The binder covers a surface made of strands, neighbouring loops and one end of a helix, together with part of the hydrophobic N-terminal segment, on a cystatin domain-containing protein from the IRL clade. It is a 79-residue minibinder with three helices.

Target sequence: MRFQSLSLLFLILFASATLNQAIPGGWTPIKNITDPYVIEIARFAVVEYNKQKGATLEFEKLIKGESQVVAGTNYHLTLSAKDGSSSNNYEAAVSDQPLKHLRNLTSFKRV

Starting binder: SISDQLEYQFSLLLQWMQANGVSTVTPELLKFHKYAEKAVEKAEKGEFTEKDQKEFQKRLAKMQKIAQKKAEEVRKAEQ

Predicted structure:
């Protein structure tokens, strides 16, 4: 019998039973849009976009967001950033694996 | 894999805290985050034991209790 597999399964079920249910695989709204960790993700999206496109956007604020749990977290964020003197809204998607220190910008578009 | 399951559990905690307006940058969560990073490293090396699994579960349960208490404080402050 593989004790590790059964014990890990119980860990998952136990965690799900003791918290208000998140929707695994579904998109869940982020209530605190000023949370420093979520802001770090939003800033990363702008910095990474600038690096990839040679742009000079300046992050302003997070407007709204949602997350989806897989093995890590996928974020879908609506943020504002300055493009010169103009303030514009953008939608960004970021994949984040906090325990493995992996983070990638997967899409970024003006809306 | 074991490391994917550890990542999944940590991400569920983060998502729940974010959905309930609980700050995800607290001394308690930072301590758990550092511990969990080492647990993933151990799992990726094939060195994650049943003792490690029990310790992870204990620390996760403690964090869940802390997060639930903070979420109740947030809900009361909104009334």

Nothing here is measured in the laboratory: the structures and binding effects are all computational predictions. Each variant is built on, and compared with, the best design so far, called the baseline.

## Variant 1: position 33

The change p.His33Arg is predicted to strengthen binding greatly. In helix 2, His33 hydrogen-bonds to the backbone of target Pro98, whereas arginine only grazes target Tyr37, Pro98, Leu99 and His101. These contacts do not explain the gain, but Arg33 joins the baseline.

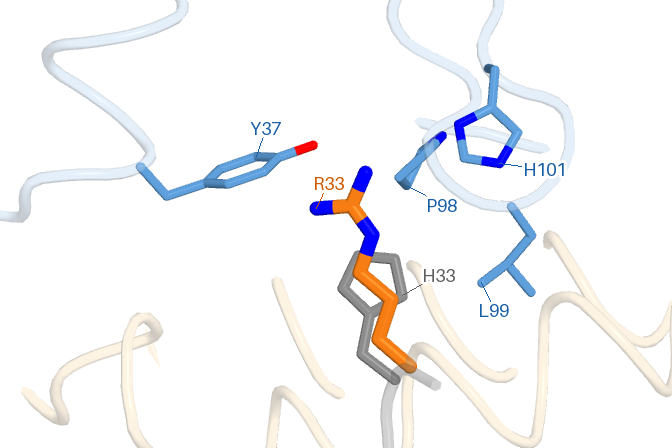
The p.His33Arg site, with the old side chain gray, the new one orange, and target Tyr37, Pro98, Leu99 and His101 blue. Here and below, any dashes link polar atoms that lie close in one sampled model; the text goes by what most predictions agree on, which may be fewer bonds.

## Variant 2: positions 11 and 60

Together, p.Ser11Ala and p.Leu60Phe leave predicted binding about the same, and neither is kept. Ala11, in helix 1, still rests against target Val69 and Gly72 but lacks the hydroxyl that bonds to target Thr73. Neither residue at position 60, in helix 3, steadily touches the target. Elsewhere, binder Glu50 loses contact with target Phe3.

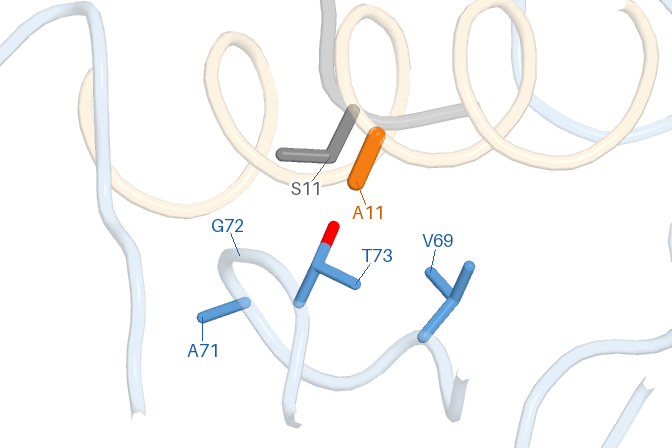
The p.Ser11Ala site with target Val69, Gly72 and Thr73.

## Variant 3: position 18

With p.Gln18Arg, the design is predicted to bind more weakly. Gln18, in helix 1, touches target Val38, hydrogen-bonds to target Tyr75 and shares a backbone hydrogen bond with target Lys31. Arginine keeps the first two and trades the third for a salt bridge to target Asp35. Binder Leu14, Gln15 and Thr24 also lose interactions, suggesting that the longer side chain unsettles its neighbours.

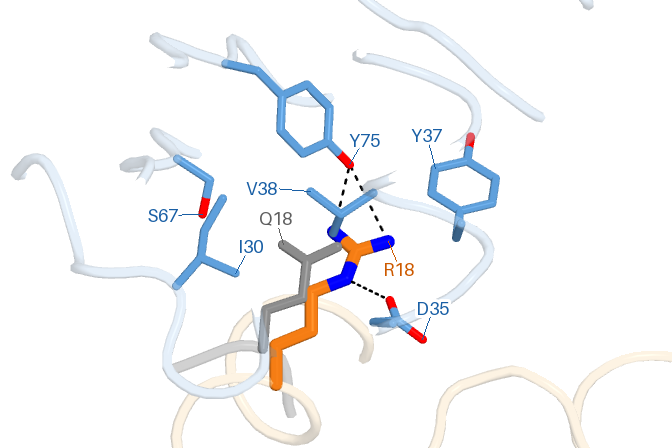
The p.Gln18Arg site with target Asp35, Val38 and Tyr75.

## Variant 4: position 11

Alone, p.Ser11Ala is predicted to leave binding essentially unchanged, so serine stays. Alanine again keeps the packing on target Val69 and Gly72 without the bond to target Thr73, while binder Tyr8 slips off target Val70. That hydrogen bond appears to add little.

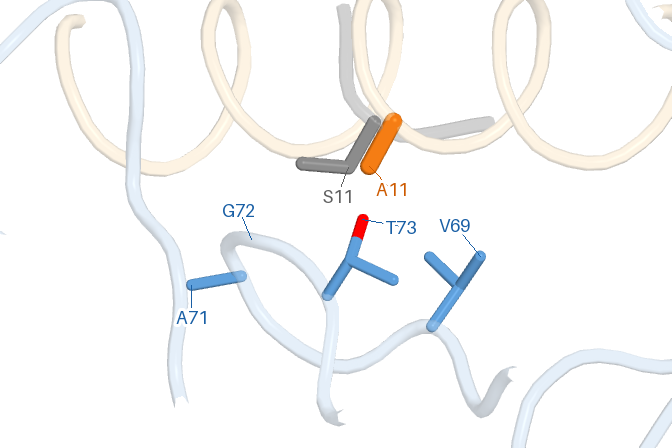
The p.Ser11Ala change beside target Val69, Ala71, Gly72 and Thr73.

## Variant 5: positions 7 and 33

Combining p.Glu7Asp with p.Arg33Pro is predicted to weaken binding severely, and no reliable complex emerges. In the baseline, Glu7 reaches from helix 1 to hydrogen-bond with the backbone of target Leu99 and Lys100. Aspartate may be too short for this, and proline may distort helix 2, but their effects cannot be separated.

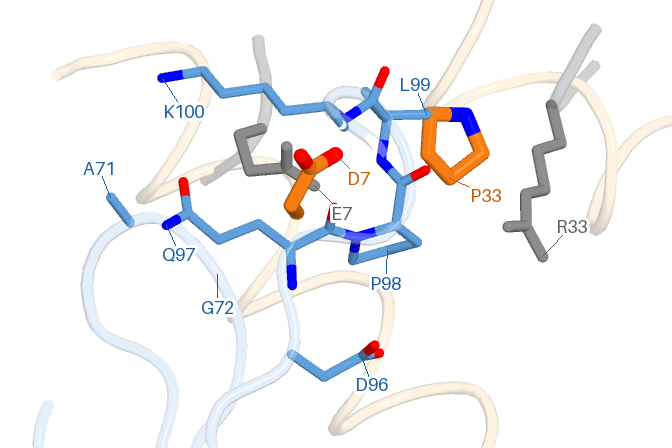
The p.Glu7Asp and p.Arg33Pro changes laid onto the baseline pose, near target Pro98, Leu99 and Lys100.

## Variant 6: position 4

The p.Asp4Glu variant is predicted to bind more weakly. Both acids, early in helix 1, touch target Ala71, but only aspartate forms a salt bridge with target Lys100. The extra methylene probably misplaces the charge, and a new bridge from binder Glu44 to that lysine apparently does not compensate.

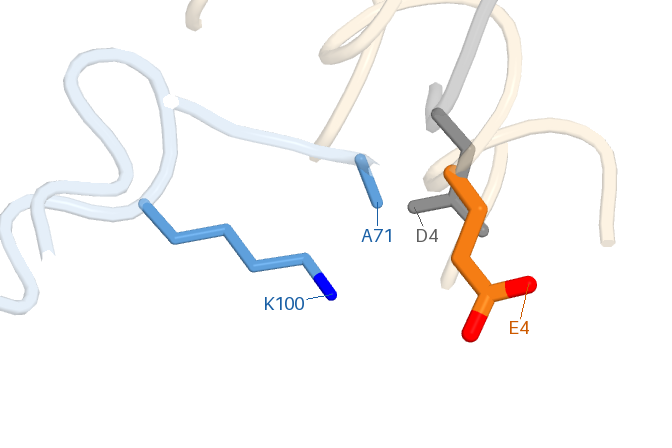
The p.Asp4Glu site with target Ala71 and Lys100.

## Variant 7: positions 9 and 40

Pairing p.Gln9Leu with p.Val40Gly is predicted to weaken binding. In helix 1, leucine replaces a glancing contact with packing against target Leu8, Leu11 and Ile12. In helix 2, glycine gives up valine's contact with target Leu99. That loss, or glycine's low helix propensity, may outweigh the new packing, though neither change is tested alone.

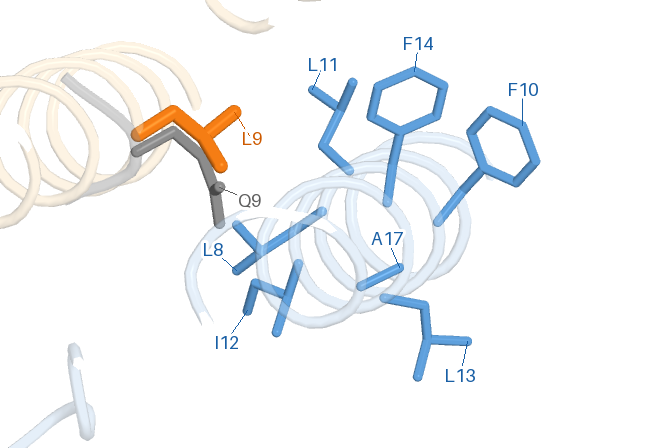
The p.Gln9Leu site with target Leu8, Leu11 and Ile12.

## Variant 8: positions 22 and 68

A design carrying p.Val22Lys and p.Gln68Leu is predicted to bind far more weakly and cannot be placed with confidence. Beforehand, Val22 in the loop after helix 1 only brushes target Asp35, and Gln68 in helix 3 scarcely reaches target Leu19. Such marginal contacts leave the drop unexplained.

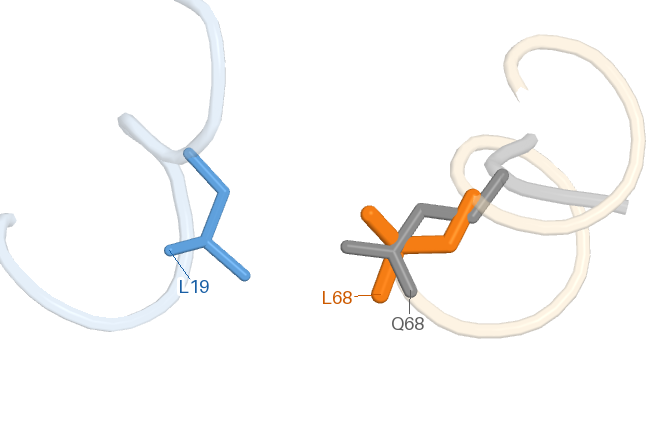
The p.Gln68Leu change laid onto the baseline pose, beside target Leu19.

## Variant 9: positions 12 and 44

The changes p.Leu12Ile and p.Glu44Thr are predicted to weaken binding sharply. Leu12, in helix 1, lies against target Phe14 and Val69, while isoleucine keeps only the valine contact. Threonine in helix 2 loses a faint contact with target Lys100, and the binder shifts on the target. Both new residues are beta-branched, which helices tend to disfavor, so either could contribute.

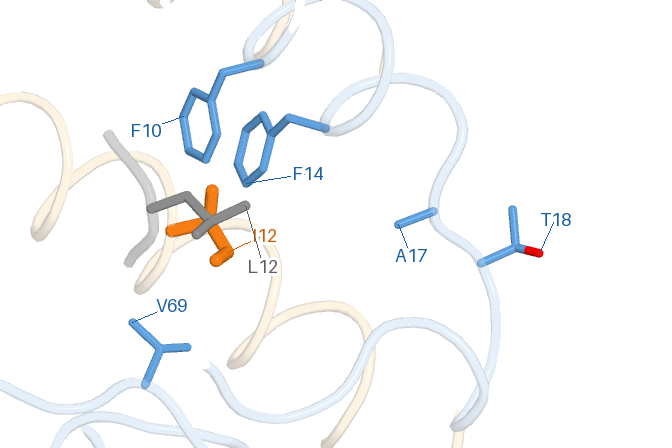
The p.Leu12Ile site with target Phe14 and Val69.

## Variant 10: position 50

With p.Glu50Tyr, binding is predicted to weaken. Glu50, in helix 3, leans on target Phe3, and tyrosine finds no lasting partner. The same contact disappears without evident cost in variant 2, so its loss is an incomplete explanation.

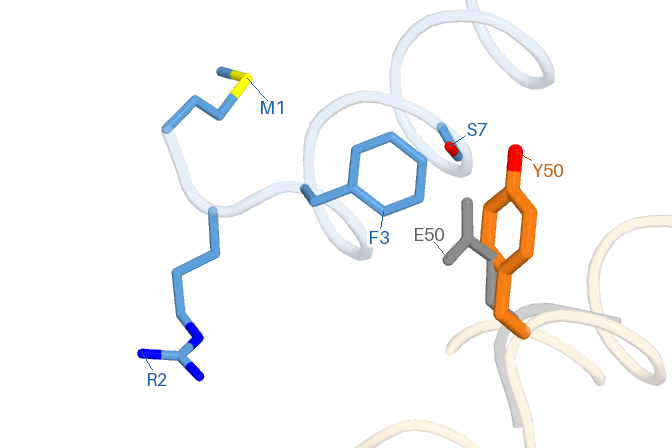
The p.Glu50Tyr site with target Met1, Arg2, Phe3 and Ser7.

## Variant 11: position 22

Predicted binding holds roughly steady with p.Val22Ile, which is not kept. Either loop residue only skims target Asp35. New contacts elsewhere, from binder Gln5 to target Leu6 and binder Gln15 to target Ala22, bring no clear benefit.

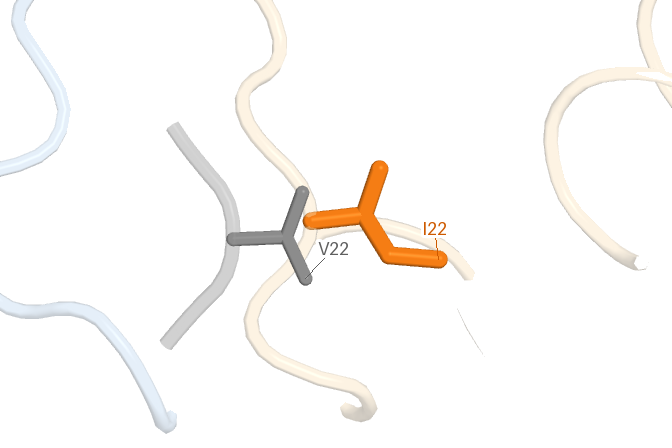
The p.Val22Ile site, with no target residue close enough to draw.

## Variant 12: position 60

The change p.Leu60Asp is predicted to weaken binding drastically, leaving no dependable bound arrangement. Leu60 has no steady target contact, so the cause is probably indirect. It may help pack helix 3 within the binder, where a charge would be costly to bury.

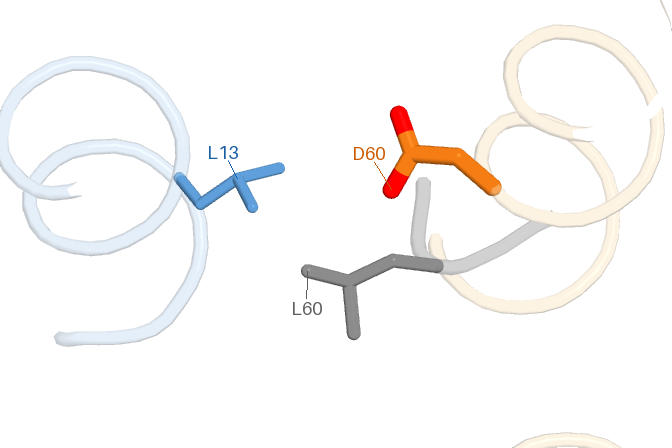
The p.Leu60Asp change laid onto the baseline pose, near target Leu13.

## Variant 13: position 37

The p.Glu37Asp variant is predicted to bind more weakly. Glu37, in helix 2, lies along target Leu99 and His101, whereas aspartate offers only a hydrogen bond to that histidine. Although binder Arg33 gains contact with target Pro98, the packing allowed by glutamate's length seems to matter more.

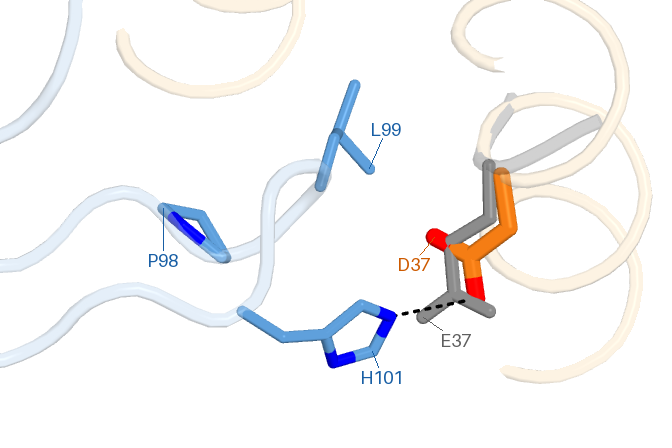
The p.Glu37Asp site with target Pro98, Leu99 and His101.

## Variant 14: positions 8 and 40

Together, p.Tyr8Asn and p.Val40Ile are predicted to weaken binding greatly, and the binder's placement becomes uncertain. Tyr8, in helix 1, covers target Val69, Val70 and Ala71, sharing a backbone hydrogen bond with the last. A small, polar asparagine would plausibly cover this patch poorly, but isoleucine might also crowd the spot where Val40 meets target Leu99.

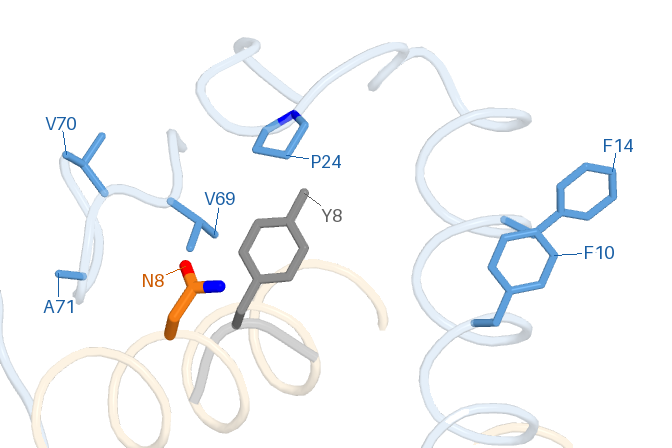
The p.Tyr8Asn site with target Val69, Val70 and Ala71.

## Variant 15: position 60

With p.Leu60Gln, the design is predicted to bind much more weakly, again without a trustworthy complex. Neutral glutamine fares poorly, as aspartate does, while phenylalanine is tolerated in variant 2. This suggests that the position needs hydrophobic bulk, probably to support the binder's fold.

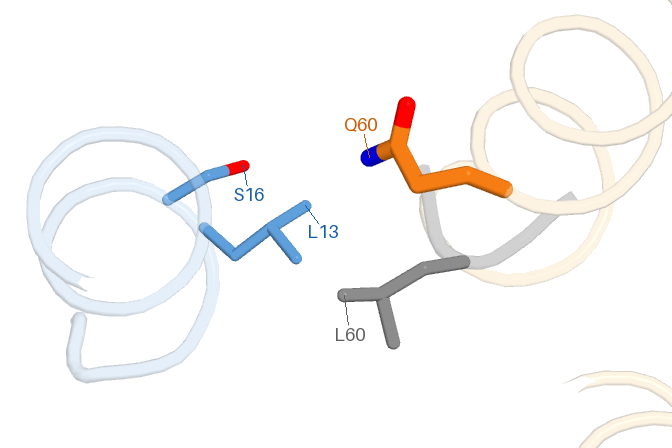
The p.Leu60Gln change laid onto the baseline pose, near target Leu13 and Ser16.

## Variant 16: position 24

The change p.Thr24Trp is predicted to weaken binding severely, with no convincing fit to the target. Thr24, in the loop after helix 1, hydrogen-bonds to target Asp35 through both backbone and side chain. Tryptophan removes the hydroxyl, and its bulk may displace the loop.

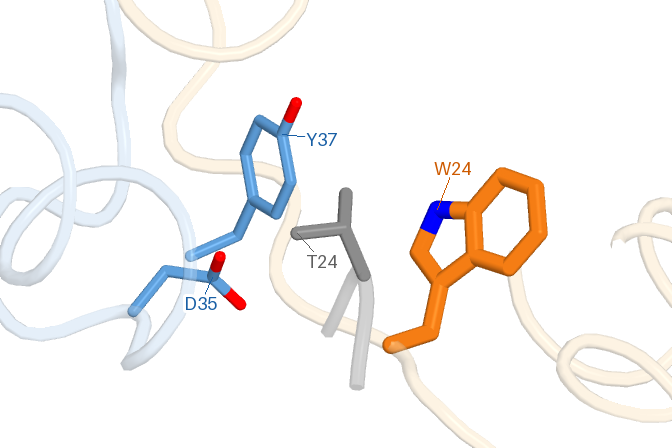
The p.Thr24Trp change laid onto the baseline pose, beside target Asp35 and Tyr37.

## Variant 17: position 15

The p.Gln15His variant is predicted to bind more weakly. From helix 1, Gln15 hydrogen-bonds to target Thr28 and the backbone of target Ser67, and touches target Val69. Histidine keeps all these partners, though its bond to the serine no longer involves the backbone, and binder Ser11 loses contact with target Val69. The rigid ring may fit less well than the flexible amide.

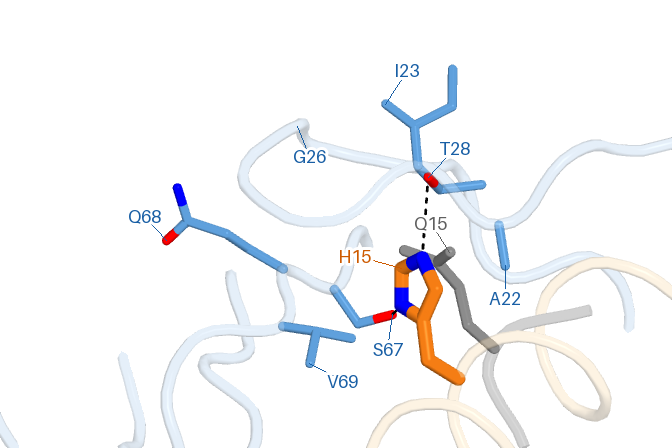
The p.Gln15His site with target Thr28, Ser67 and Val69.

## Variant 18: positions 14 and 61

Combining p.Leu14Gln with p.Ala61Glu is predicted to strengthen binding, and both join Arg33 in the baseline. In helix 1, glutamine preserves leucine's packing against target Tyr37 and adds a hydrogen bond to target Tyr75. Position 61, in helix 3, makes no steady target contact before or after. Binder Leu13 now meets target Phe14, and binder Arg33 engages target Pro98. The bond to the tyrosine is a plausible contributor, but neither change is isolated.

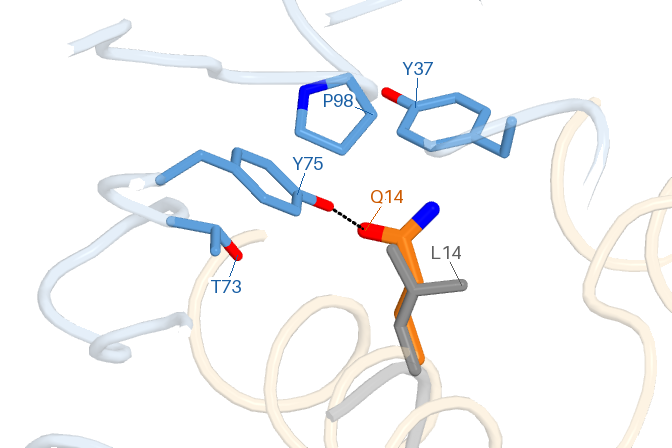
The p.Leu14Gln site with target Tyr37, Thr73, Tyr75 and Pro98.

## Variant 19: positions 6 and 10

Adding p.Leu6Val and p.Phe10Leu is predicted to weaken binding greatly, so neither is kept. Both shrink side chains in helix 1. Binder position 6 loses its packing on target Phe10, and binder position 10 keeps target Leu99 but loses target Pro98. Binder Glu7, Tyr8 and Gln14 also shed interactions. Despite some new contacts, the smaller pair seems to seat the helix less well, with each change's share unknown.

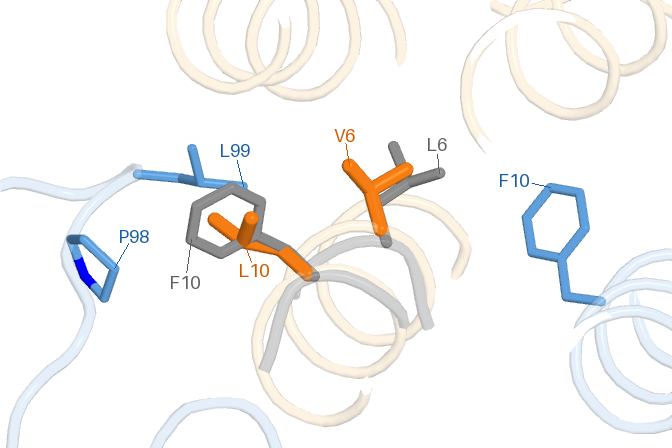
The p.Phe10Leu and p.Leu6Val sites with target Phe10, Pro98 and Leu99.

## The resulting design

The best design is variant 18, carrying p.Leu14Gln, p.His33Arg and p.Ala61Glu. It is predicted to bind far more tightly than the starting binder, with a confidently modelled interface.

Final binder: SISDQLEYQFSLLQQWMQANGVSTVTPELLKFRKYAEKAVEKAEKGEFTEKDQKEFQKRLEKMQKIAQKKAEEVRKAEQ

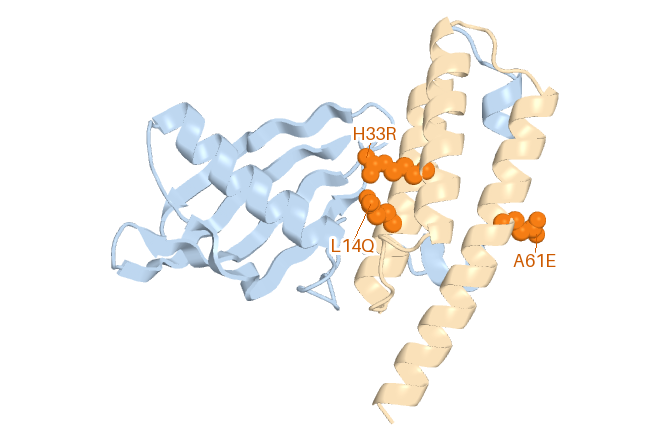
The whole final complex, with the target pale blue, the binder pale orange and side chains that differ from the start as orange spheres.

The predictions favor a binder whose first helix carries most of the interface with large hydrophobic side chains: Tyr8 and Leu12 around target Val69, and Phe10 on target Pro98 and Leu99. Val40 covers target Leu99 from helix 2. The evidence for all four comes from contacts and paired changes. Binder position 11 accepts either serine or alanine.

Around this packing, the predictions favor polar groups with a particular reach: Asp4 for target Lys100, Glu7 for the backbone of that loop, Gln15 for target Thr28 and Ser67, Gln18 for target Tyr75, Thr24 for target Asp35, and Glu37 along target Leu99 and His101. Arginine is strongly preferred to histidine at binder position 33, for unclear reasons, and Gln14 and Glu61 are favored as a pair. The predictions argue against altering the length of the interface acids, putting bulkier residues at binder positions 18 and 24, and making position 60 polar, even though it has no steady contact with the target.